# Fitting a helical minibinder to the small subunit of molybdopterin converting factor

A protein surface that mixes nonpolar and charged groups poses a double problem: a binder must shield the nonpolar atoms from water without stranding the charges beside them. The small subunit of molybdopterin converting factor from Halobacteria offers such a site, with phenylalanine and valine on its strands, arginine, lysine and aspartate nearby, and a tail ending in glycines.

Target sequence: MQLECVFFGPFREAVGRKTVPHETDAATIGELLLELEADYPSLAGELVAGDGAELAGDTVVTIDRRHVTQLDGLETRLTDDIVVRLVPSVYGG

Starting sequence of the 65-residue minibinder: SIYMRMLNAKSRSEFDRLAAELKRVATLGQLKEIAAGLLDGDDDGLNAIMAIIAVFKFIYEKEHQ

This is the structural model for those sequences.
């Protein structure tokens, strides 16, 4: 499955680019986020918390401009050719 | 607009005041349009990121009241 990951603010700096084409076998957004933390050690602990059960802090994750909290949360299923946008929790600082 | 003033806020307290006013006056449809614009835009500054976070919180609250 091929999709795009778009990183905002500190996430862009951590990854080194804004938009990354990404191939994955992940079935859900939660699995994808864990995969991204493994692929980019600079993101470790920044996307998910509670052993992958929830988003870290106020982190916003959108699929085609809808926040996963408007969908099925971390269990939201992925489809081919989607755009996933990742916006860090900076409000907690 | 309140949205544009949030993006140009010079302090955290000014931003928070404007965000509270936006929450009070904006419709769900207006909030969704603002969110789409922020996500599609190139503005990656702190105010833009705080605005994305705030607007999606307000959307959630209006959908689950």
């Amino acid at each position: 499955m091929q999709l795009e990951c778009v990183f905002f603010g500190p996430f862009r700096e951590a990854v080194g680019r804004k938009t990354v084409p990404h191939e994955t076998d992940a079935a859900t957004i939660g699995e994808l986020l864990l995969e991204l933390e493994a692929d980019y050690p600079s993101l470790a602990g920044e996307l998910v918390a509670g052993d992958g059960a929830e988003l870290a802090g106020d982190t916003v994750v959108t699929i085609d401009r809808r926040h996963v909290t408007q969908l099925d949360g971390l269990e939201t299923r992925l489809t081919d050719d989607i755009v996933v946008r990742l916006v860090p929790s900076v409000y907690g600082g | 607009s309140i949205y544009m003033r949030m993006l140009n806020a010079k302090s955290r307290s000014e931003f928070d005041r404007l965000a509270a006013e936006l929450k009070r006056v904006a419709t769900l449809g207006q909030l969704k349009e603002i969110a789409a614009g922020l996500l599609d835009g190139d503005d990656d500054g702190l105010n833009a990121i705080m605005a994305i976070i705030a607007v999606f919180k307000f959307i959630y609250e209006k959908e689950h009241q």

All structures and effects on binding here are computed, so they are plausible estimates rather than measurements. Each round compares a variant with the working design, the best-ranked sequence up to that point.

## Round 1: Asp42Pro

Binder Asp42 lies in a loop and forms a salt bridge with target Lys18. Asp42Pro reads as a probable gain in predicted affinity, and it enters the working design.

Proline only grazes Lys18, but binder Asp44 takes over the salt bridge and also settles against target Gly9. Proline restricts the backbone, so it may favor a loop shape that presents Asp44 well.

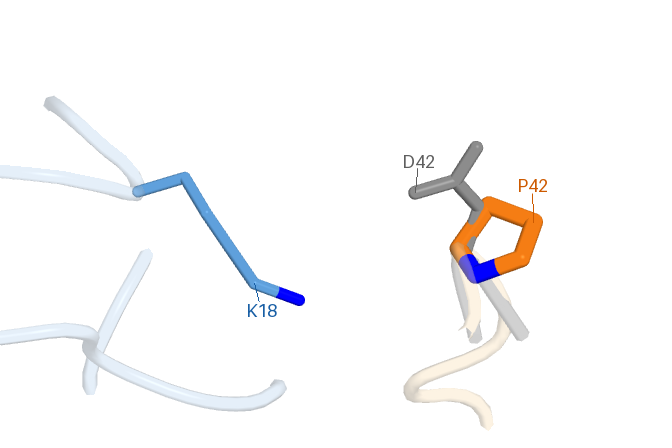
Asp42Pro beside target Lys18, with the old side chain in gray, the new one in orange and the target in blue. Throughout, dashed lines are the polar contacts of just the one model drawn; the text follows the consensus of the predictions, so the two can differ.

## Round 2: Asp44Phe

In the same binder loop, Asp44 rests on target Phe8 and Gly9, hydrogen bonds to the Gly9 backbone, and pairs with target Arg12 and Lys18. The complex bearing Asp44Phe is predicted to be far looser than that of the working design, and the change is dropped.

Phenylalanine keeps only the contact with Phe8. A nonpolar ring apparently cannot make up for a carboxylate that satisfies both the target backbone and the nearby positive charges.

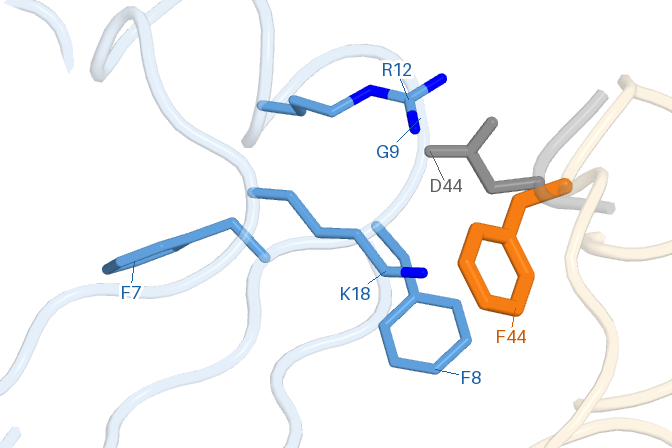
Asp44Phe with target Phe8, Gly9, Arg12 and Lys18.

## Round 3: Phe56Ser

Phe56, on binder helix 4, lies against target Val60, Thr62 and His67. The Phe56Ser change severely hurts predicted binding, so phenylalanine stays.

The variant cannot be placed reliably on the target, leaving its contacts unknown. Serine may simply be too short to cover this patch or reach a polar partner.

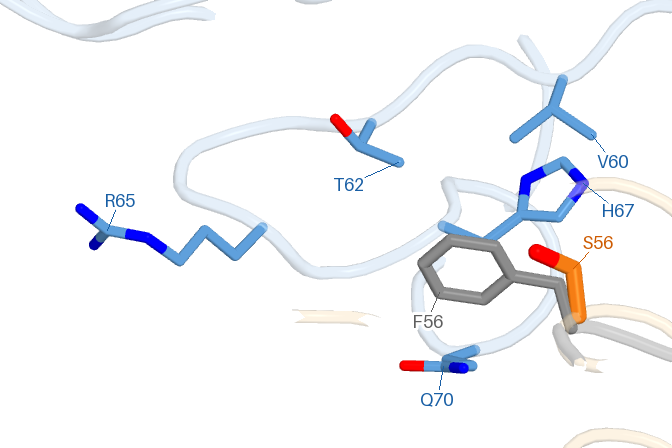
Phe56Ser with target Val60, Thr62, His67 and Gln70.

## Round 4: Ile49Asn

Ile49, also on binder helix 4, touches target Val87, Pro88 and Val90. Ile49Asn probably brings a loss in modelled affinity and is set aside.

Asparagine touches Pro88 and hydrogen bonds to its backbone, but leaves both valines. Binder Ile53 gains target Val60 and Val87, while binder Asp44 and Ile52 lose their packing against target Gly9 and Val60, respectively. The hydrogen bond seems a poor return for putting an amide in nonpolar surroundings.

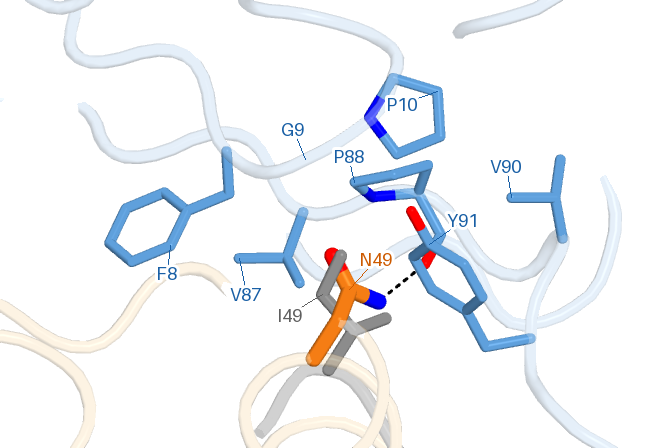
Ile49Asn among target Phe8, Val87, Pro88 and Val90.

## Round 5: Val25Thr/Gly41Ser/Pro42Asp

Val25 on binder helix 2 makes no lasting contact with the target, while loop residues Gly41 and Pro42 brush target Lys18. The complex bearing Val25Thr/Gly41Ser/Pro42Asp is expected to be looser, and the working design stands.

Thr25 and Ser41 behave much like their predecessors. Asp42 reclaims the Lys18 salt bridge as binder Asp44 loses it, and packing shifts elsewhere in both directions. This reversal fits round 1, although the loss cannot be assigned to one change.

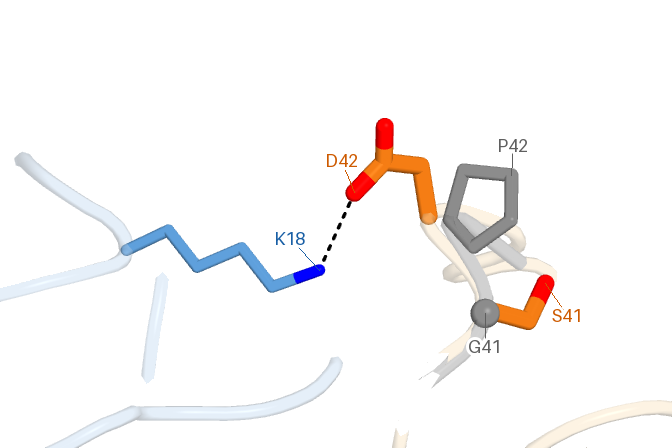
Pro42Asp and Gly41Ser near target Lys18.

## Round 6: Tyr60Lys

Tyr60, toward the end of binder helix 4, leans on target Thr69. The Tyr60Lys change is predicted to hurt binding and is not kept.

Lysine finds no stable partner. Binder Asp44 also loses target Lys18, and binder Ile52 loses target Val60, despite new packing at target Phe8 and Asp58. A broad ring probably covers Thr69 better than a flexible, charged chain that prefers water.

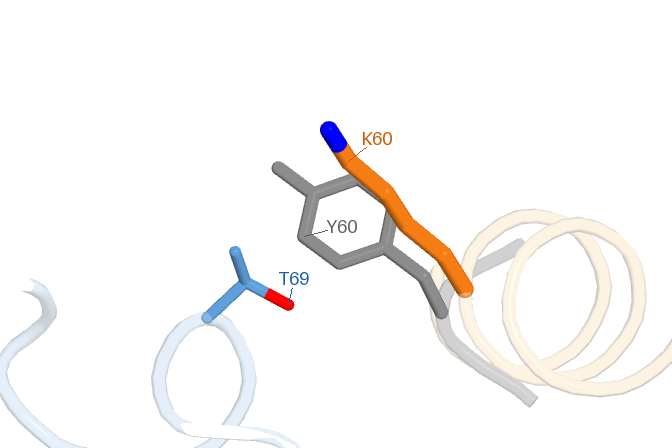
Tyr60Lys beside target Thr69.

## Round 7: Thr27Ser

Thr27 occupies a binder loop and has no persistent target contact. Thr27Ser probably makes no real difference to computed affinity, and threonine remains.

Serine stays off the target too. It preserves the hydroxyl and removes only a methyl group, which the interface apparently does not need.

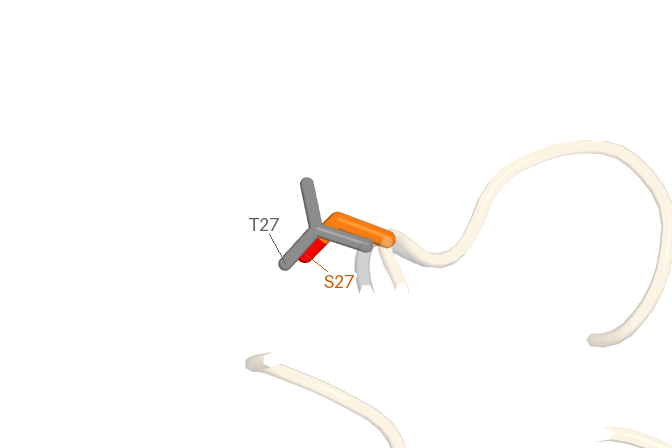
Thr27Ser, with no target residue close enough to draw.

## Round 8: Ile49Met

Binder Ile49 sits against target Val87, Pro88 and Val90, where a strand runs into the tail. The complex bearing Ile49Met is predicted to be tighter, and this variant becomes the working design.

Methionine keeps those partners and extends to target Phe8, Gly9 and Pro10. Its longer, unbranched chain seems able to span both segments of the target while supplying the nonpolar surface that asparagine lacks.

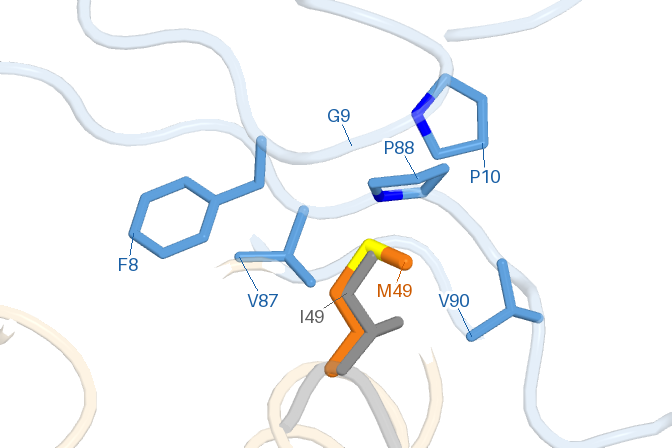
Ile49Met with target Phe8, Gly9, Pro10, Val87, Pro88 and Val90.

## Round 9: Ser11Thr

Ser11, in the loop before binder helix 2, does not engage the target consistently. The Ser11Thr change is neutral for predicted binding, so the working design is unaltered.

Threonine gains no partner, which suggests that its extra methyl group buries no target surface.

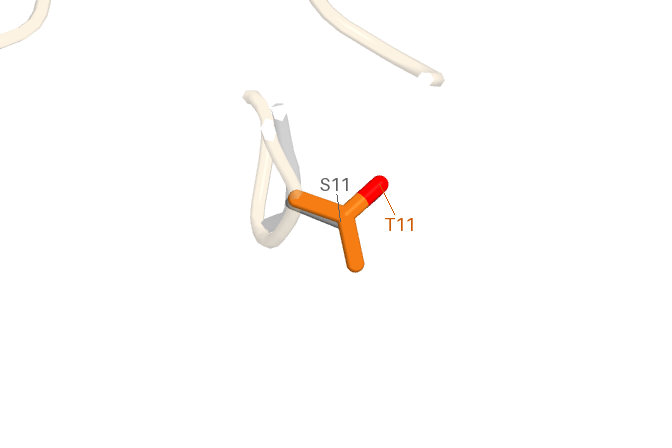
Ser11Thr, with no target residue within drawing distance.

## Round 10: Met49Leu

Binder Met49 reaches from target Phe8, Gly9 and Pro10 across to Val87, Pro88 and Val90. Met49Leu reads as a probable loss in predicted affinity, and methionine is retained.

Leucine holds Phe8, Pro88 and Val90 but gives up Gly9, Pro10 and Val87. Both side chains are nonpolar and similar in volume, so shape is the likely distinction. Leucine, like isoleucine, is branched and has less reach.

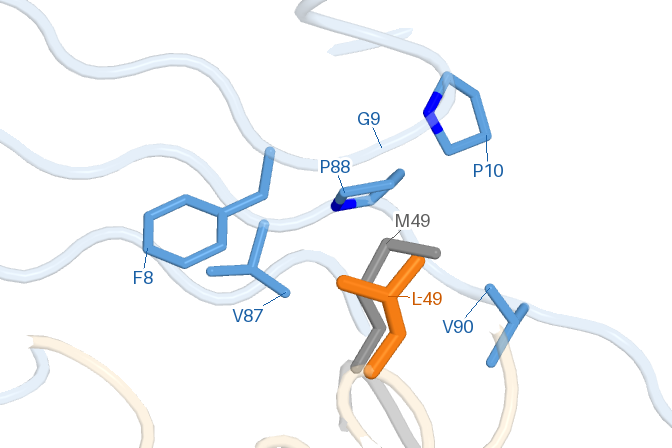
Met49Leu with target Phe8, Gly9, Pro10, Val87, Pro88 and Val90.

## Round 11: Glu33Arg

Glu33 on binder helix 3 has no regular partner on the target. The modelled complex bearing Glu33Arg is likely no tighter or looser than before, and glutamate stays.

Arginine also remains unengaged. Even a charge reversal appears tolerable at this position outside the interface.

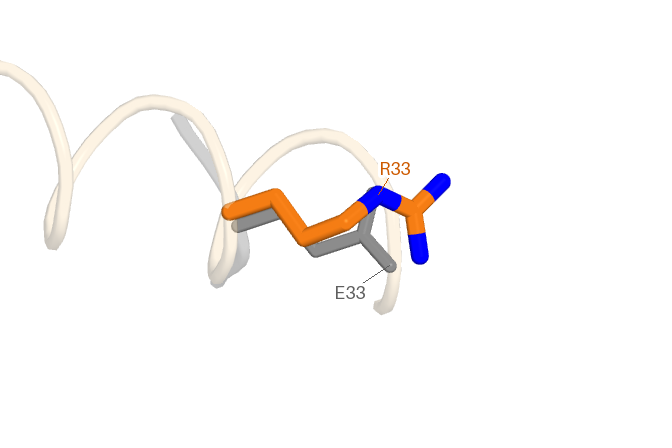
Glu33Arg, with no target residue near enough to show.

## Round 12: Asp44Leu/Leu46Pro/Ile53Val

Binder Asp44 ties its loop to target Phe8, Gly9, Arg12 and Lys18. On helix 4, Leu46 meets target Val90, and Ile53 meets target Asp58 and Val60. Asp44Leu/Leu46Pro/Ile53Val is predicted to hurt binding greatly and is discarded.

Leu44 and Pro46 have no lasting hold on the target, Val53 keeps only Asp58, and binder Ile52 slips off target Phe8. Losing the carboxylate is a plausible cause given round 2, but proline may also disturb the helix, and valine covers less surface than isoleucine.

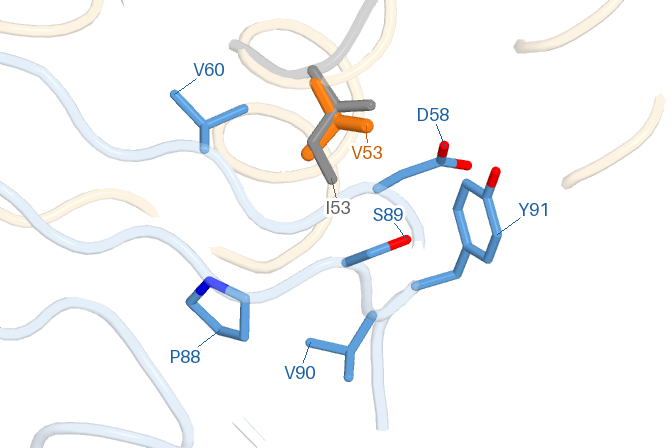
Ile53Val with nearby target residues, including Asp58, Val60 and Val90.

## Round 13: Ala36Trp/Leu39Trp/Pro42Tyr

On binder helix 3, Ala36 skims target Arg65, while Leu39 nestles against target Thr62, Arg65 and Arg85 and hydrogen bonds to Arg85 through its backbone. Binder Pro42 lightly touches target Lys18. Ala36Trp/Leu39Trp/Pro42Tyr probably causes a large loss in computed affinity and is not carried forward.

No dependable arrangement of the complex emerges. The bulky rings may crowd the interface or reshape the loop, but their separate effects are unknown.

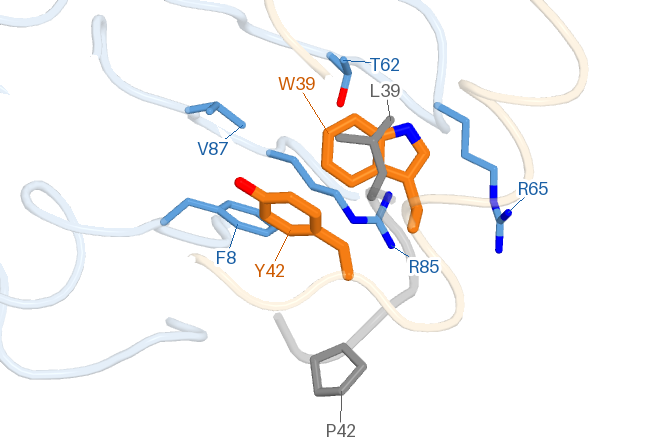
Leu39Trp and Pro42Tyr with target Phe8, Thr62, Arg65, Arg85 and Val87.

## Round 14: Tyr3Pro/Ser11Thr/Glu61Ala

Binder Tyr3 in helix 1, Ser11 in the following loop and Glu61 in helix 4 all lack sustained target contacts. The complex bearing Tyr3Pro/Ser11Thr/Glu61Ala is predicted to be tighter, and all three changes join the working design.

The new residues do not engage the target either, so contacts do not explain the gain. Ser11Thr alone is neutral in round 9, which points toward the other changes or the combination, perhaps acting on the binder's own fold.

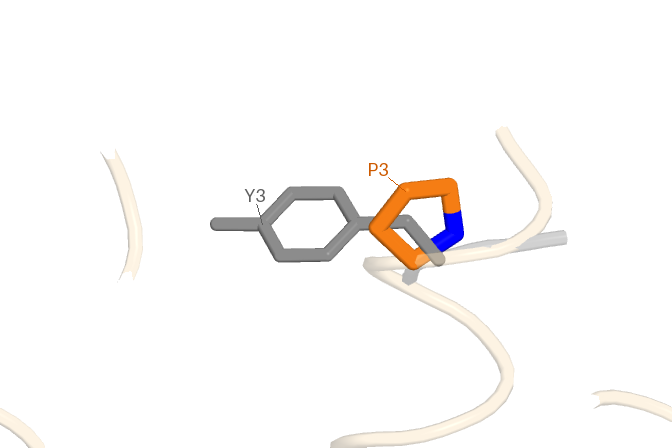
Tyr3Pro, with no target residue close enough to appear.

## Round 15: Arg12Lys/Met50Phe/Glu63Asp

Arg12 on binder helix 2 grazes target Tyr91 and Gly92. On helix 4, Met50 and Glu63 make glancing contact with target Val90 and Gln70, respectively. Arg12Lys/Met50Phe/Glu63Asp hurts predicted binding, and the working design stands.

Lys12 now lies against target Gly92 and Gly93, and Phe50 against target Val90, Tyr91 and Gly92, while Asp63 loses touch. Added contact need not mean better binding: holding a presumably flexible tail in place may cost more than the packing returns.

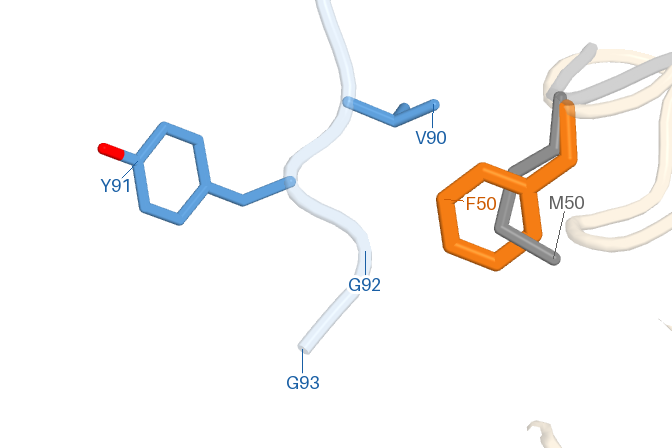
Met50Phe beside target Val90, Tyr91, Gly92 and Gly93.

## Round 16: Arg12Lys

Binder Arg12, at the fringe of target Tyr91 and Gly92, now changes alone. Arg12Lys probably makes no real difference to predicted affinity, so arginine stays.

Lysine rests on Gly92 and preserves the positive charge. The loss in round 15 therefore more likely comes from Met50Phe, Glu63Asp or the changes acting together.

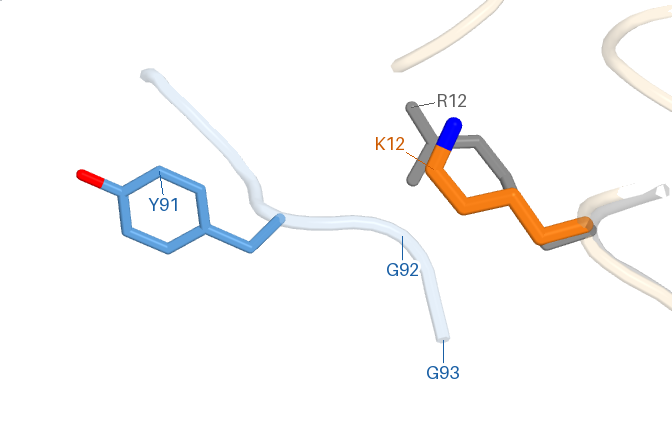
Binder Arg12Lys near target Tyr91, Gly92 and Gly93.

## Round 17: Pro42Glu/Phe56Asn/Glu63Thr

Binder Phe56 covers target Val60, Thr62, His67 and Gln70, while binder Pro42 and Glu63 just reach target Lys18 and Gln70, respectively. The complex bearing Pro42Glu/Phe56Asn/Glu63Thr is expected to be about as tight as that of the working design, which is retained.

Glu42 still only brushes Lys18, and Thr63 has no stable partner. Asn56 touches His67 and hydrogen bonds to Gln70. Meanwhile, target Tyr91 gains packing from binder Phe15 and Met50 and a hydrogen bond from binder Asp16. These additions may offset the missing ring, so position 56 need not be aromatic in every setting.

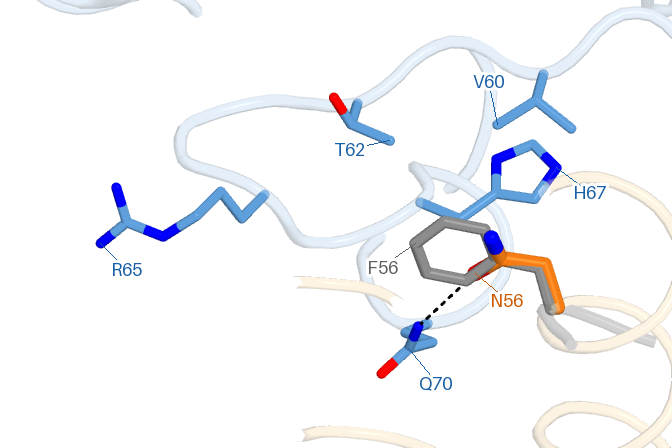
Phe56Asn with target Val60, Thr62, His67 and Gln70.

## The resulting design

The best design overall is that of round 14, which differs from the start by Tyr3Pro/Ser11Thr/Asp42Pro/Ile49Met/Glu61Ala. Its predicted binding is far better than the starting design's, and its interface is modelled with confidence.

Final sequence: SIPMRMLNAKTRSEFDRLAAELKRVATLGQLKEIAAGLLDGPDDGLNAMMAIIAVFKFIYAKEHQ

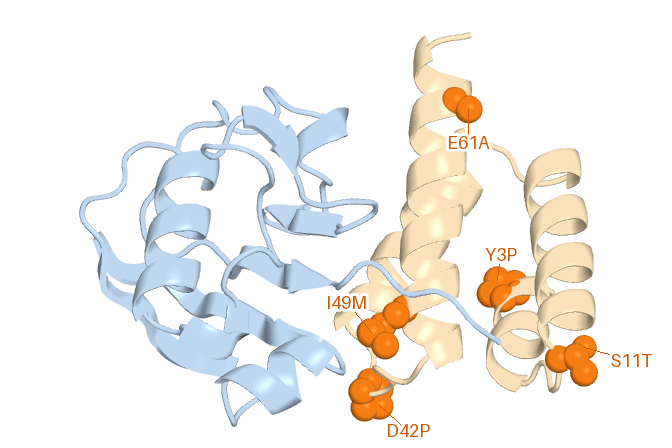
The final complex, with the target in pale blue, the binder in pale orange and the side chains that differ from the start as orange spheres.

## What this target wants from a binder

The predictions favor a nonpolar face on binder helix 4. At position 49, methionine does better than isoleucine, leucine or asparagine, apparently by spanning the target from Phe8 and Pro10 across to Val87 and Val90. Binder Leu46, Ile52 and Ile53 extend this face. Binder Phe56 covers the patch around target Val60 and His67, with binder Ile59 on target Gln70 and binder Tyr60 on target Thr69. Asparagine is tolerated at position 56 in the one combination tried.

Around that face, the favored designs match the target's charges. Binder Asp44 engages the target's Gly9 backbone and Arg12, with proline preferred to aspartate at nearby position 42. Binder Asp40 pairs with target Arg65 and Arg85, against which binder Leu39 also rests, and binder Lys57 pairs with target Asp58.

The predictions argue against a nonpolar residue at binder position 44, serine at 56, lysine at 60, and large rings introduced together at 36, 39 and 42. They also show no reward for the variants that add side-chain contact with the target's terminal glycines.